The target is UDP-3-O-(3-hydroxymyristoyl)glucosamine N-acyltransferase from a candidate division WOR-3 bacterium, and the binder is a nanobody, with residues numbered sequentially along each chain.

Target sequence: MGQGTKIDCLVHIGHNVKIGKNCIIIAQVGIGGSCKIGNSVILAGQVGVKDHIEIGDNSIVYAKSALFKSIPPNAKYSGIPARPHYEVLRVYSKIWHNAKQ

Starting binder sequence: QVQLQESGGGLVQAGGSLRLSCAASGSIGSIYQMGWYRQAPGKLRELVAAINIYGSIYYADSVKGRFTISRDNAKNTVYLQMNSLKAEDTAVYYCNADIYLGGDVGDYWGQGTQVTVSS

The predicted pose of the binder on its target:
């Protein structure tokens, strides 16, 4: 686990997980086994990470999201399954629009 | 209640410079990352530059060597110095921040500021 990384309460870290420097792992995050977490990664509260996932440097996964695939560096992901955050917000906006019928 | 307020946009001749500022205000905790995105008409919003709380900086290839990002943590403000501006830099520039608030980290956006580069 790299220098400066902070891990909040009730975080589960599976076997053989590597975590880089200056990460922020918020409460109730679960990280599956054999994951590689880069530097300066933020996993917001209650994020789930499937096993054998790589998370690129400087990437952020927003609260209550589930990662099923590796993500590139400098990325923002959210949702279940997690997708690029801006795409997710656009899709949710359309869902809310349709719900106003 | 977090607000991000951009300033410094406007019309500038090609080869010129602009300095964008974005100040975060409201009930906020640590600001883990601040950055700038831009969106030109008909294009997707793209990351231009970002700086995290530890001073690590990212630049898109299209702006390296011309743009400089910096932050003043005491003022919760991020700056984008844009030099040698080109017509292709014309876009709405959006301030973005990832802010610790209420025990978690959230994604925050400004309303955007127009940058127009004339030939």
């Amino acid at each position: 686990m790299g220098q400066g990384t902070k891990i909040d309460c009730l975080v589960h870290i599976g076997h053989n997980v590597k975590i880089g420097k200056n990460c922020i792992i918020i409460a109730q995050v679960g990280i599956g086994g054999s994951c590689k977490i880069g530097n300066s990664v933020i996993l917001a509260g209650q994020v789930g990470v499937k096993d054998h996932i790589e998370i690129g440097d400087n990437s952020i996964v927003y609260a209550k999201s589930a990662l099923f695939k590796s993500i590139p560096p400098n990325a923002k992901y959210s949702g279940i399954p997690a997708r690029p955050h801006y795409e997710v917000l656009r899709v949710y906006s359309k869902i809310w629009h349709n719900a106003k019928q | 209640q977090v607000q991000l307020q951009e300033s410094g946009g406007g019309l500038v001749q090609a080869g010129g410079s602009l300095r964008l500022s974005c100040a975060a205000s409201g009930s906020i905790g640590s600001i883990y990352q601040m950055g700038w995105y831009r969106q030109a008409p008909g294009k997707l919003r793209e990351l231009v530059a970002a700086i995290n709380i530890y001073g690590s900086i990212y630049y898109a290839d299209s702006v390296k060597g011309r743009f400089t990002i910096s932050r003043d943590n005491a003022k919760n403000t991020v700056y984008l110095q844009m030099n040698s501006l080109k017509a292709e830099d014309t876009a709405v520039y959006y301030c973005n921040a990832d802010i610790y608030l209420g025990g978690d980290v959230g994604d925050y956006w400004g309303q955007g500021t127009q940058v127009t580069v004339s030939s």

Every structure and every outcome described here is computed rather than measured, so all statements about binding are predictions.

In the first round, the affinity conferred by tyrosine 32 to glutamate together with asparagine 96 to isoleucine is predicted to be about equal to that of the best design so far, here the starting design. Residue 32, in CDR1, lies against Ile24 and Ile42 of the target as either tyrosine or glutamate. In CDR3, Asn96 hydrogen-bonds to the target's Lys76; isoleucine, which has no polar group to offer, only grazes Lys76 and Tyr86. The binder's Asp107 also loses a hydrogen bond to Tyr62 and a salt bridge with Lys76. The contacts do not explain why these losses cost so little. The starting design is carried forward.

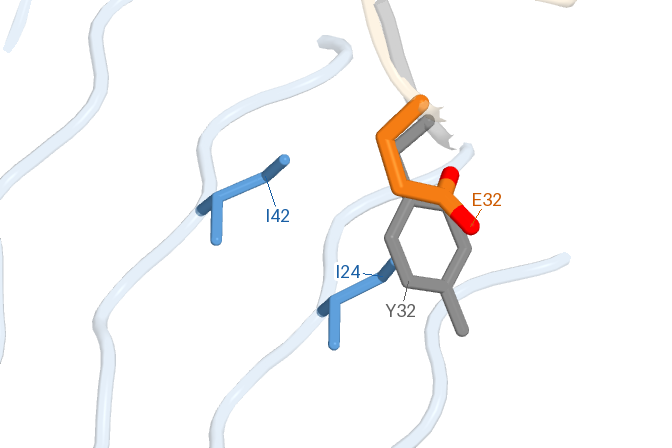
Tyrosine 32 to glutamate beside target residues Ile24 and Ile42, with the old side chain gray, the new one orange and the target blue. The close-ups each come from a single predicted structure, whose polar contacts are dashed; some don't hold up in repeat predictions, and the text doesn't count them.

The next variant, with tyrosine 54 to lysine and aspartate 104 to asparagine, is predicted to engage the target less strongly than the best design so far. Yet the listed contacts survive: residue 54, in CDR2, still rests on the target's Asn22, and residue 104, in CDR3, still hydrogen-bonds to the backbone of Gly45. The contacts therefore do not account for the loss, and the two changes cannot be separated. The starting design stays in place.

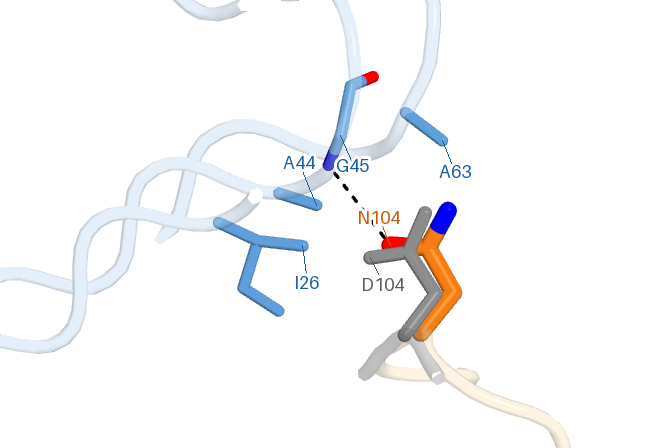
Aspartate 104 to asparagine, shown with target residues Ile26, Ala44, Gly45 and Ala63.

In comparison to the best design so far, the binder carrying tyrosine 58 to asparagine and valine 105 to alanine shows a large predicted loss of affinity. Before the changes, Tyr58 in CDR2 lies against the target's Asn74, and Val105 in CDR3 against Ile42. Afterwards the model no longer places the binder with any confidence, so there are no new contacts to compare. Alanine offers Ile42 less apolar surface than valine, which may matter, but this round alone cannot divide the blame. The starting design is kept.

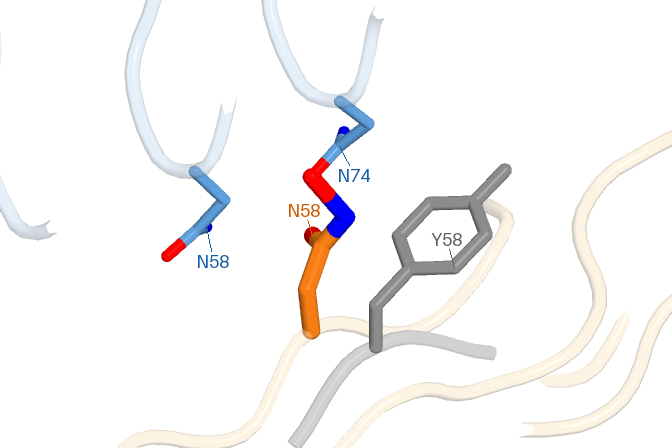
Tyrosine 58 to asparagine, shown with target residues Asn58 and Asn74.

For this binder, serine 56 to arginine with aspartate 98 to glutamate is predicted to hinder binding. In CDR2, Ser56 only brushes the target's Asn58, whereas Arg56 rests on Asp57 and Asn58 and forms a salt bridge with Asp57. In CDR3, Glu98 keeps what Asp98 had: packing on Ile60, a hydrogen bond to Tyr62 and a salt bridge with Lys76. The binder's Asp107 loses its hydrogen bond to His85, but the contacts on the whole look richer and do not explain the result. Neither change is kept.

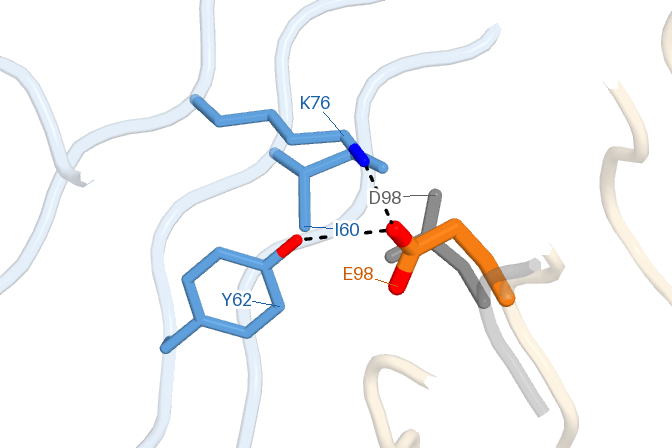
Aspartate 98 to glutamate, shown with target residues Ile60, Tyr62 and Lys76.

Aspartate 107 to serine is worth a look, because on its own it is predicted to impair binding. Asp107, in CDR3, hydrogen-bonds to the target's Tyr62 and His85, packs on Tyr62 and forms a salt bridge with Lys76. Serine keeps both contacts with Tyr62 but loses His85 and Lys76. The likely reason is charge: a neutral side chain cannot pair with the lysine. Aspartate stays at 107.

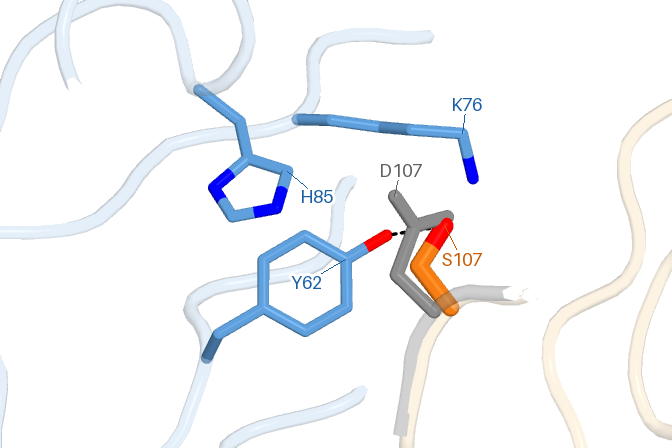
Aspartate 107 to serine, shown with target residues Tyr62, Lys76 and His85.

Carrying tyrosine 54 to proline, serine 56 to histidine, aspartate 98 to alanine and aspartate 104 to threonine, the binder is expected to bind worse than the best design so far. Pro54 still touches the target's Asn22, and His56 gains packing on Asn22 and Ser40 and a hydrogen bond to Ser40. In CDR3, however, Ala98 loses the salt bridge with Lys76 and the hydrogen bond to Tyr62, while Thr104 loses the bond to the backbone of Gly45. Missing charge at 98 is a plausible contributor, though four changes came together. The starting design goes on unchanged.

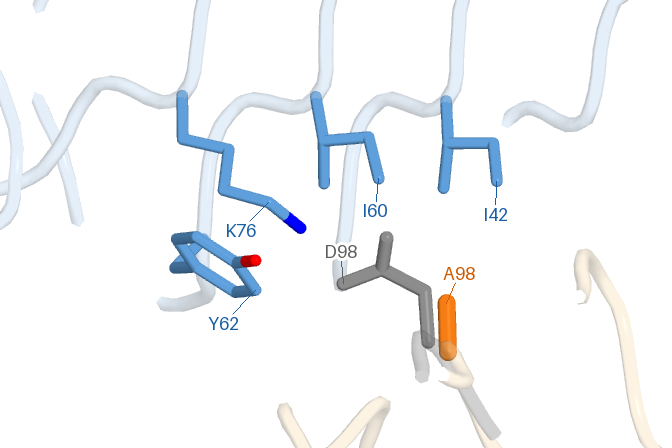
Aspartate 98 to alanine, shown with target residues Ile42, Ile60, Tyr62 and Lys76.

The affinity conferred by tyrosine 54 to phenylalanine, tyrosine 58 to glycine, aspartate 98 to threonine and aspartate 104 to proline is predicted to trail that of the best design so far. Phe54 still rests on the target's Asn22, but Gly58 has only marginal contact with Asn74. Thr98 keeps Ile60 and loses Tyr62 and Lys76, and Pro104 has no lasting contact. Again an uncharged residue at 98 gives up the salt bridge, although its share of the loss cannot be isolated. None of the four is adopted.

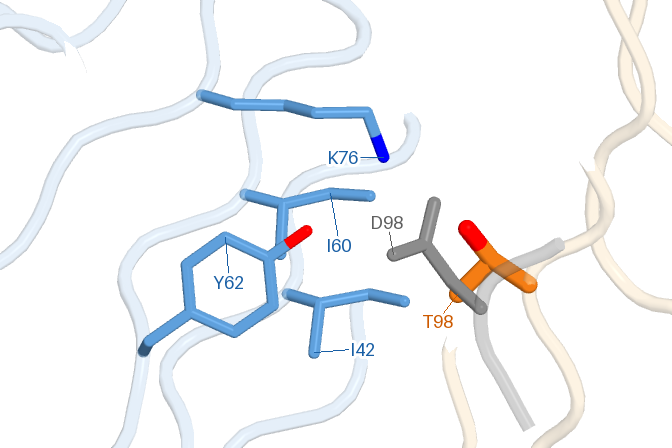
Aspartate 98 to threonine, shown with target residues Ile42, Ile60, Tyr62 and Lys76.

With tyrosine 58 to asparagine as its only change, the binder is predicted to engage the target more strongly than the best design so far. Asn58 still lies against the target's Asn74, perhaps because a smaller polar side chain suits a polar neighbor. Elsewhere, the binder's Leu44 reaches Arg90, Ser56 hydrogen-bonds to Asn58 and Asp98 packs on Tyr62, while Asp107 loses its hydrogen bond to Tyr62 and its salt bridge with Lys76. Since this change helps alone, the collapse in the third round depends on alanine at 105. Asparagine 58 is carried forward.

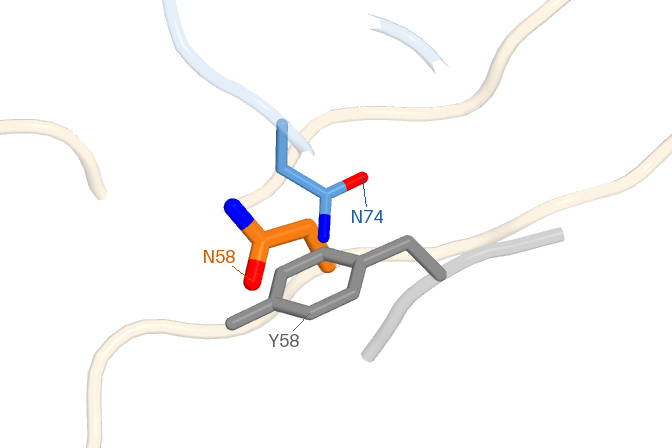
Tyrosine 58 to asparagine, shown with target residue Asn74.

In comparison to the best design so far, the binder carrying asparagine 52 to phenylalanine, isoleucine 53 to arginine, tyrosine 100 to leucine and glycine 103 to arginine shows a predicted gain in affinity. In CDR2, Asn52 had hydrogen-bonded to the target's Asn58; Phe52 instead packs on Asn58 and Asn74, while Arg53 merely skims Ile24. In CDR3, Leu100 exchanges Ile26 for Ile24 and Ile42, an apolar match, and Arg103 makes slight contact with Asp8 and Ile26. The gain belongs to the set, and all four changes are carried forward.

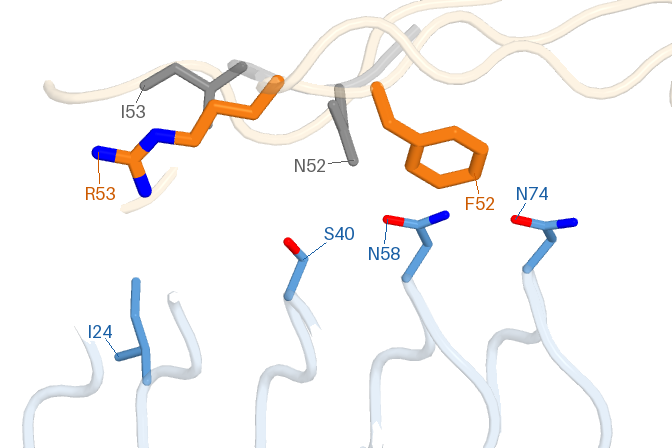
Asparagine 52 to phenylalanine and isoleucine 53 to arginine, shown with target residues Ile24, Ser40, Asn58 and Asn74.

For this binder, serine 30 to isoleucine with tyrosine 32 to leucine, both in CDR1, is predicted to help binding. Residue 30 has no steady contact before or after. Tyr32 had packed on the target's Ser40, Ile42, Asn58 and Ile60 and hydrogen-bonded to the backbone of Ser40 and Asn58; Leu32 retains only Ile42. The shorter contact list does not explain the gain, though an aliphatic side chain is a natural partner for isoleucine. Both changes join the best design so far.

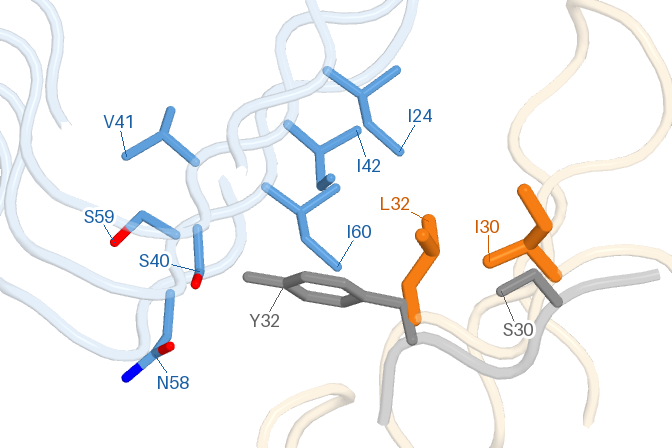
Tyrosine 32 to leucine and serine 30 to isoleucine, shown with target residues Ile24, Ser40, Val41, Ile42, Asn58, Ser59 and Ile60.

Leucine 32 to isoleucine is worth a look, because it is predicted to leave binding to the target about where it was. Ile32 stays against the target's Ile42 and adds Ile60. The two side chains have the same size and apolar character, which probably explains the tie. Leucine is retained.

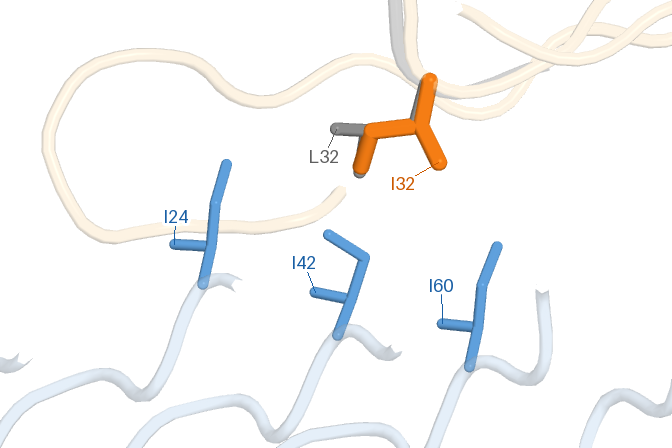
Leucine 32 to isoleucine, shown with target residues Ile24, Ile42 and Ile60.

Carrying phenylalanine 52 to leucine, serine 56 to histidine, asparagine 96 to methionine and arginine 103 to phenylalanine, the binder is predicted to bind far worse than the best design so far. Leu52 keeps the target's Asn58 but loses Asn74, His56 loses its hydrogen bond to Asn58, and Met96 loses the one to Lys76. Arg103 had by now formed a salt bridge with Asp8 and packed on Ile26; Phe103 moves to Ala27 and Gly45. Several polar links vanish together, which probably hurts, but no single change can be blamed. All four are dropped.

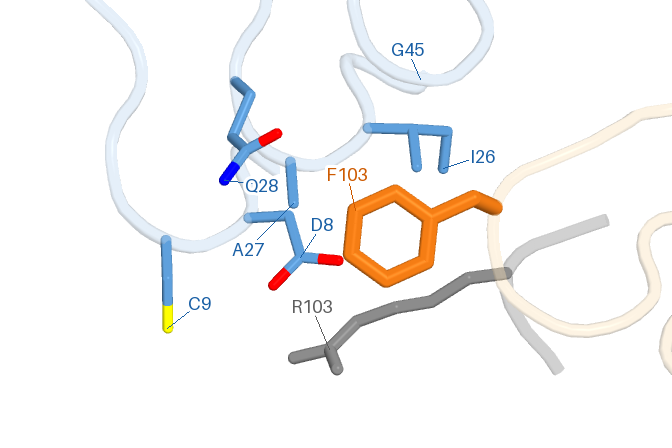
Arginine 103 to phenylalanine, shown with target residues Asp8, Cys9, Ile26, Ala27, Gln28 and Gly45.

The affinity conferred by aspartate 98 to asparagine, leucine 100 to tyrosine, arginine 103 to threonine and aspartate 107 to asparagine is predicted to trail that of the best design so far by a wide margin. The model finds no trustworthy placement for this variant. The changes remove three charged side chains that had formed salt bridges: Asp98 and Asp107 with the target's Lys76, and Arg103 with Asp8. Losing that charge pairing is a reasonable suspect, with the change at 100 as a possible accomplice. The best design so far is untouched.

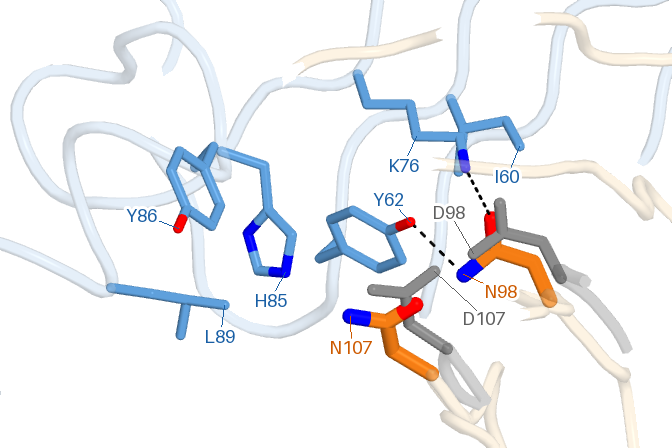
Aspartate 98 to asparagine and aspartate 107 to asparagine, shown with target residues Ile60, Tyr62, Lys76, His85, Tyr86 and Leu89.

The variant with phenylalanine 52 to serine and arginine 103 to leucine is predicted to engage the target much less strongly than the best design so far. The binder settles in a shifted pose. Ser52 has no lasting contact, where Phe52 had packed on the target's Asn58 and Asn74. Leu103 rests on Ala27 and Gln46 and bonds to Gly45 backbone to backbone, but cannot replace the salt bridge with Asp8. Lost aromatic surface and lost charge may both contribute. Neither change is kept.

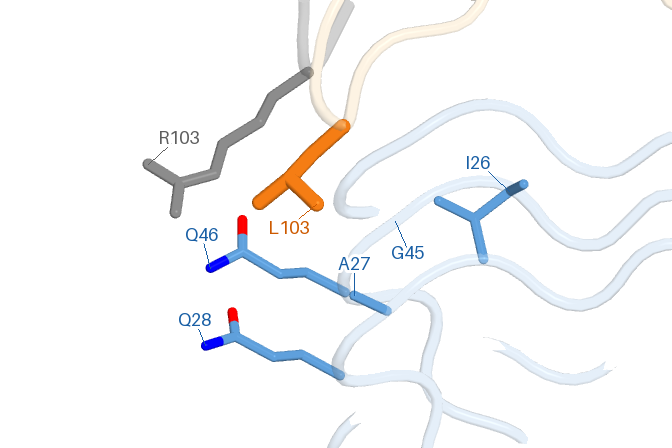
Arginine 103 to leucine, with the old binder laid onto the new pose, shown with target residues Ile26, Ala27, Gln28, Gly45 and Gln46.

In comparison to the best design so far, the binder carrying only arginine 103 to phenylalanine shows a predicted loss of affinity. Phe103 barely meets the target's Asp8 and Ile26, where arginine had a salt bridge with the first and packing on the second. An uncharged ring cannot pair with aspartate, the likeliest reason for the drop. Arginine remains at 103.

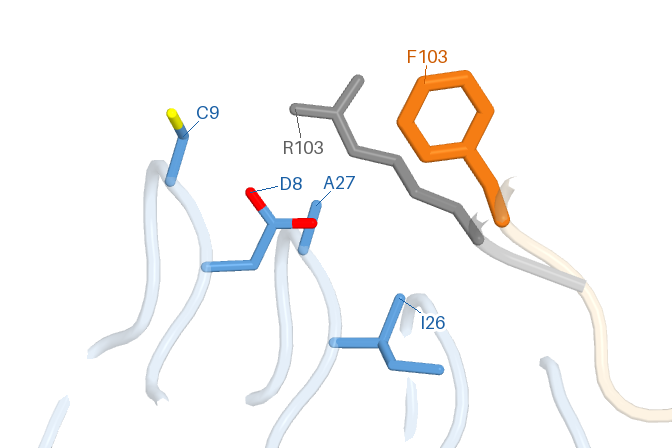
Arginine 103 to phenylalanine, shown with target residues Asp8, Cys9, Ile26 and Ala27.

For this binder, the combination of phenylalanine 52 to glycine, aspartate 98 to leucine, leucine 100 to isoleucine and arginine 103 to tyrosine is predicted to hinder binding severely. No reliable pose emerges. The changes take away the ring that packed on the target's Asn58 and Asn74 and the charges that paired with Lys76 and Asp8. Those losses probably outweigh the mild swap at 100, but the round does not separate them. The previous best stands.

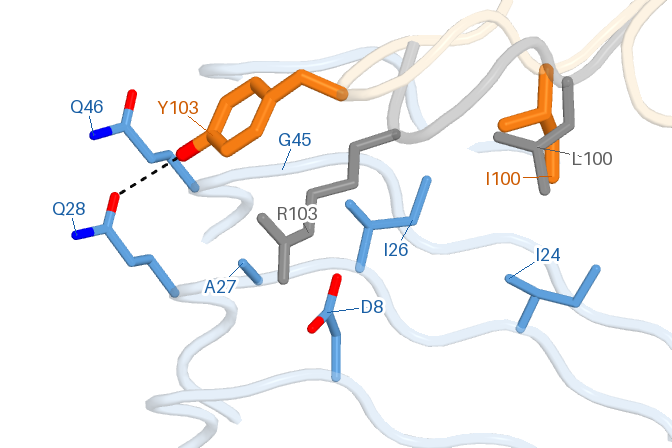
Arginine 103 to tyrosine and leucine 100 to isoleucine, shown with target residues Asp8, Ile24, Ile26, Ala27, Gln28, Gly45 and Gln46.

Leucine 32 to lysine is worth a look, because it is predicted to impair binding even as it adds contacts. Lys32 packs on the target's Ser40, Ile42 and Ile60 and hydrogen-bonds to the backbone of Ser40, whereas Leu32 touches only Ile42. Placing a charge beside isoleucines is probably unfavorable, and Arg103 also loses its packing on Ile26. Leucine stays.

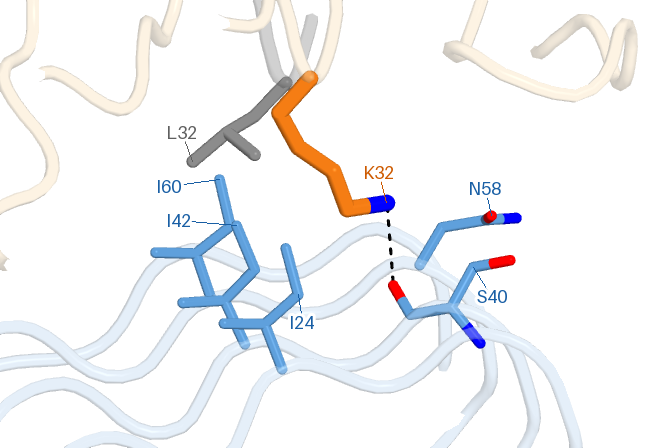
Leucine 32 to lysine, shown with target residues Ile24, Ser40, Ile42, Asn58 and Ile60.

Carrying tyrosine 54 to arginine, aspartate 98 to asparagine, arginine 103 to glutamate and valine 105 to tyrosine, the binder is predicted to bind far worse than the best design so far, with no dependable pose. Before the changes, Tyr54 rests on the target's Asn22 and Val105 on Ala44 and Tyr62, while Asp98 and Arg103 hold their salt bridges. Glutamate at 103 would set negative against negative at Asp8, a likely source of trouble among the four. None is adopted.

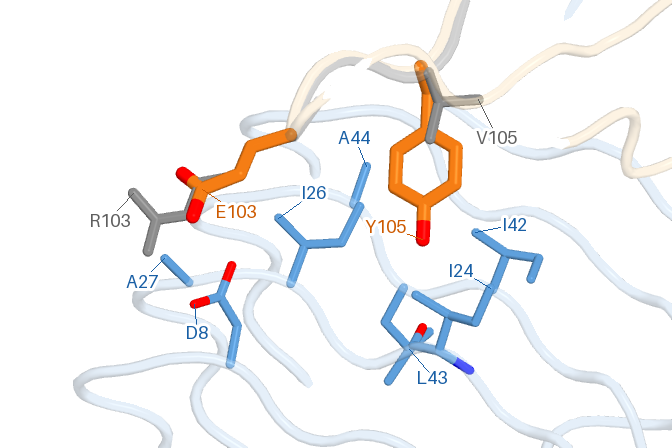
Valine 105 to tyrosine and arginine 103 to glutamate, with the variant laid onto the earlier design's pose, shown with target residues Asp8, Ile24, Ile26, Ala27, Ile42, Leu43 and Ala44.

The affinity conferred by arginine 53 to glutamate, serine 56 to arginine, aspartate 98 to threonine and aspartate 107 to asparagine is predicted to fall far below that of the best design so far. Once more the pose is too uncertain to read. Residue 53 had little contact to lose, and Ser56 had a hydrogen bond to the target's Asn58. The neutral residues at 98 and 107 remove both partners of Lys76, probably a heavier cost, though the changes are not tested apart. The best design so far is unchanged.

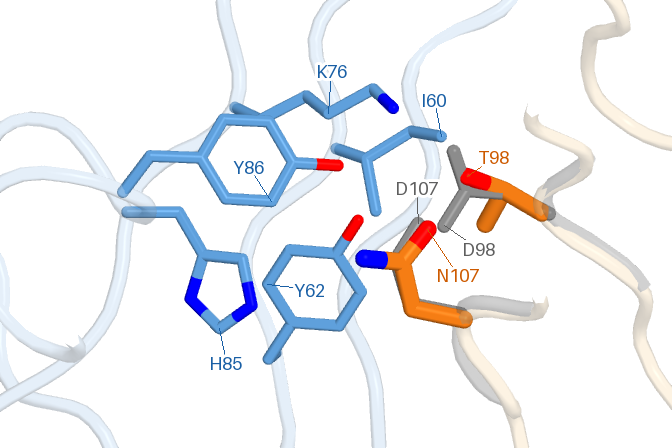
Aspartate 107 to asparagine and aspartate 98 to threonine, with the variant laid onto the earlier design's pose, shown with target residues Ile60, Tyr62, Lys76, His85 and Tyr86.

The overall best is therefore the design from the tenth round, predicted to bind far better than the start. It carries isoleucine 30, leucine 32, phenylalanine 52, arginine 53, asparagine 58, leucine 100 and arginine 103.

Final binder sequence: QVQLQESGGGLVQAGGSLRLSCAASGSIGIILQMGWYRQAPGKLRELVAAIFRYGSINYADSVKGRFTISRDNAKNTVYLQMNSLKAEDTAVYYCNADILLGRDVGDYWGQGTQVTVSS

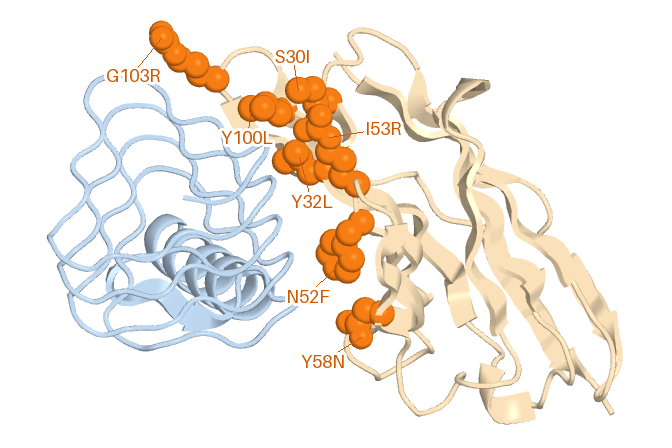
The whole final complex, with the target pale blue, the binder pale orange and the side chains that differ from the start as orange spheres.

What the predictions favor on this target is a set of well-placed charges around an apolar center. The target's Lys76 wants negative partners from CDR3. Aspartate 107 has the clearest support, since serine there is worse by itself; aspartate 98 is probably as important, but every replacement was tested in company. At the other edge, Asp8 wants a positive side chain, and arginine 103 fills that role: phenylalanine alone is worse, and every set that replaces this arginine loses.

Between them, Ile42 favors a leucine or isoleucine at position 32, where lysine is worse. Valine suits position 105: alanine there undoes a binder that asparagine 58 alone improves, while tyrosine appears only in a failed set. Leucine 100, facing Ile24, arrived in a successful group, so its own share is unknown.

In CDR2, asparagine is favored over tyrosine at 58, beside Asn74. Phenylalanine 52 covers Asn58 and Asn74, and the sets that swap it for leucine, serine or glycine all lose, though never through that change alone. Tyrosine 54, serine 56 and aspartate 104 are best left alone for now, because every set that alters them does worse, without showing which change is at fault. The things to avoid are neutralizing the charges that face Lys76 and Asp8, putting a charge against Ile42, and trusting a longer contact list by itself, since lysine 32 gains contacts and is still predicted to bind less well.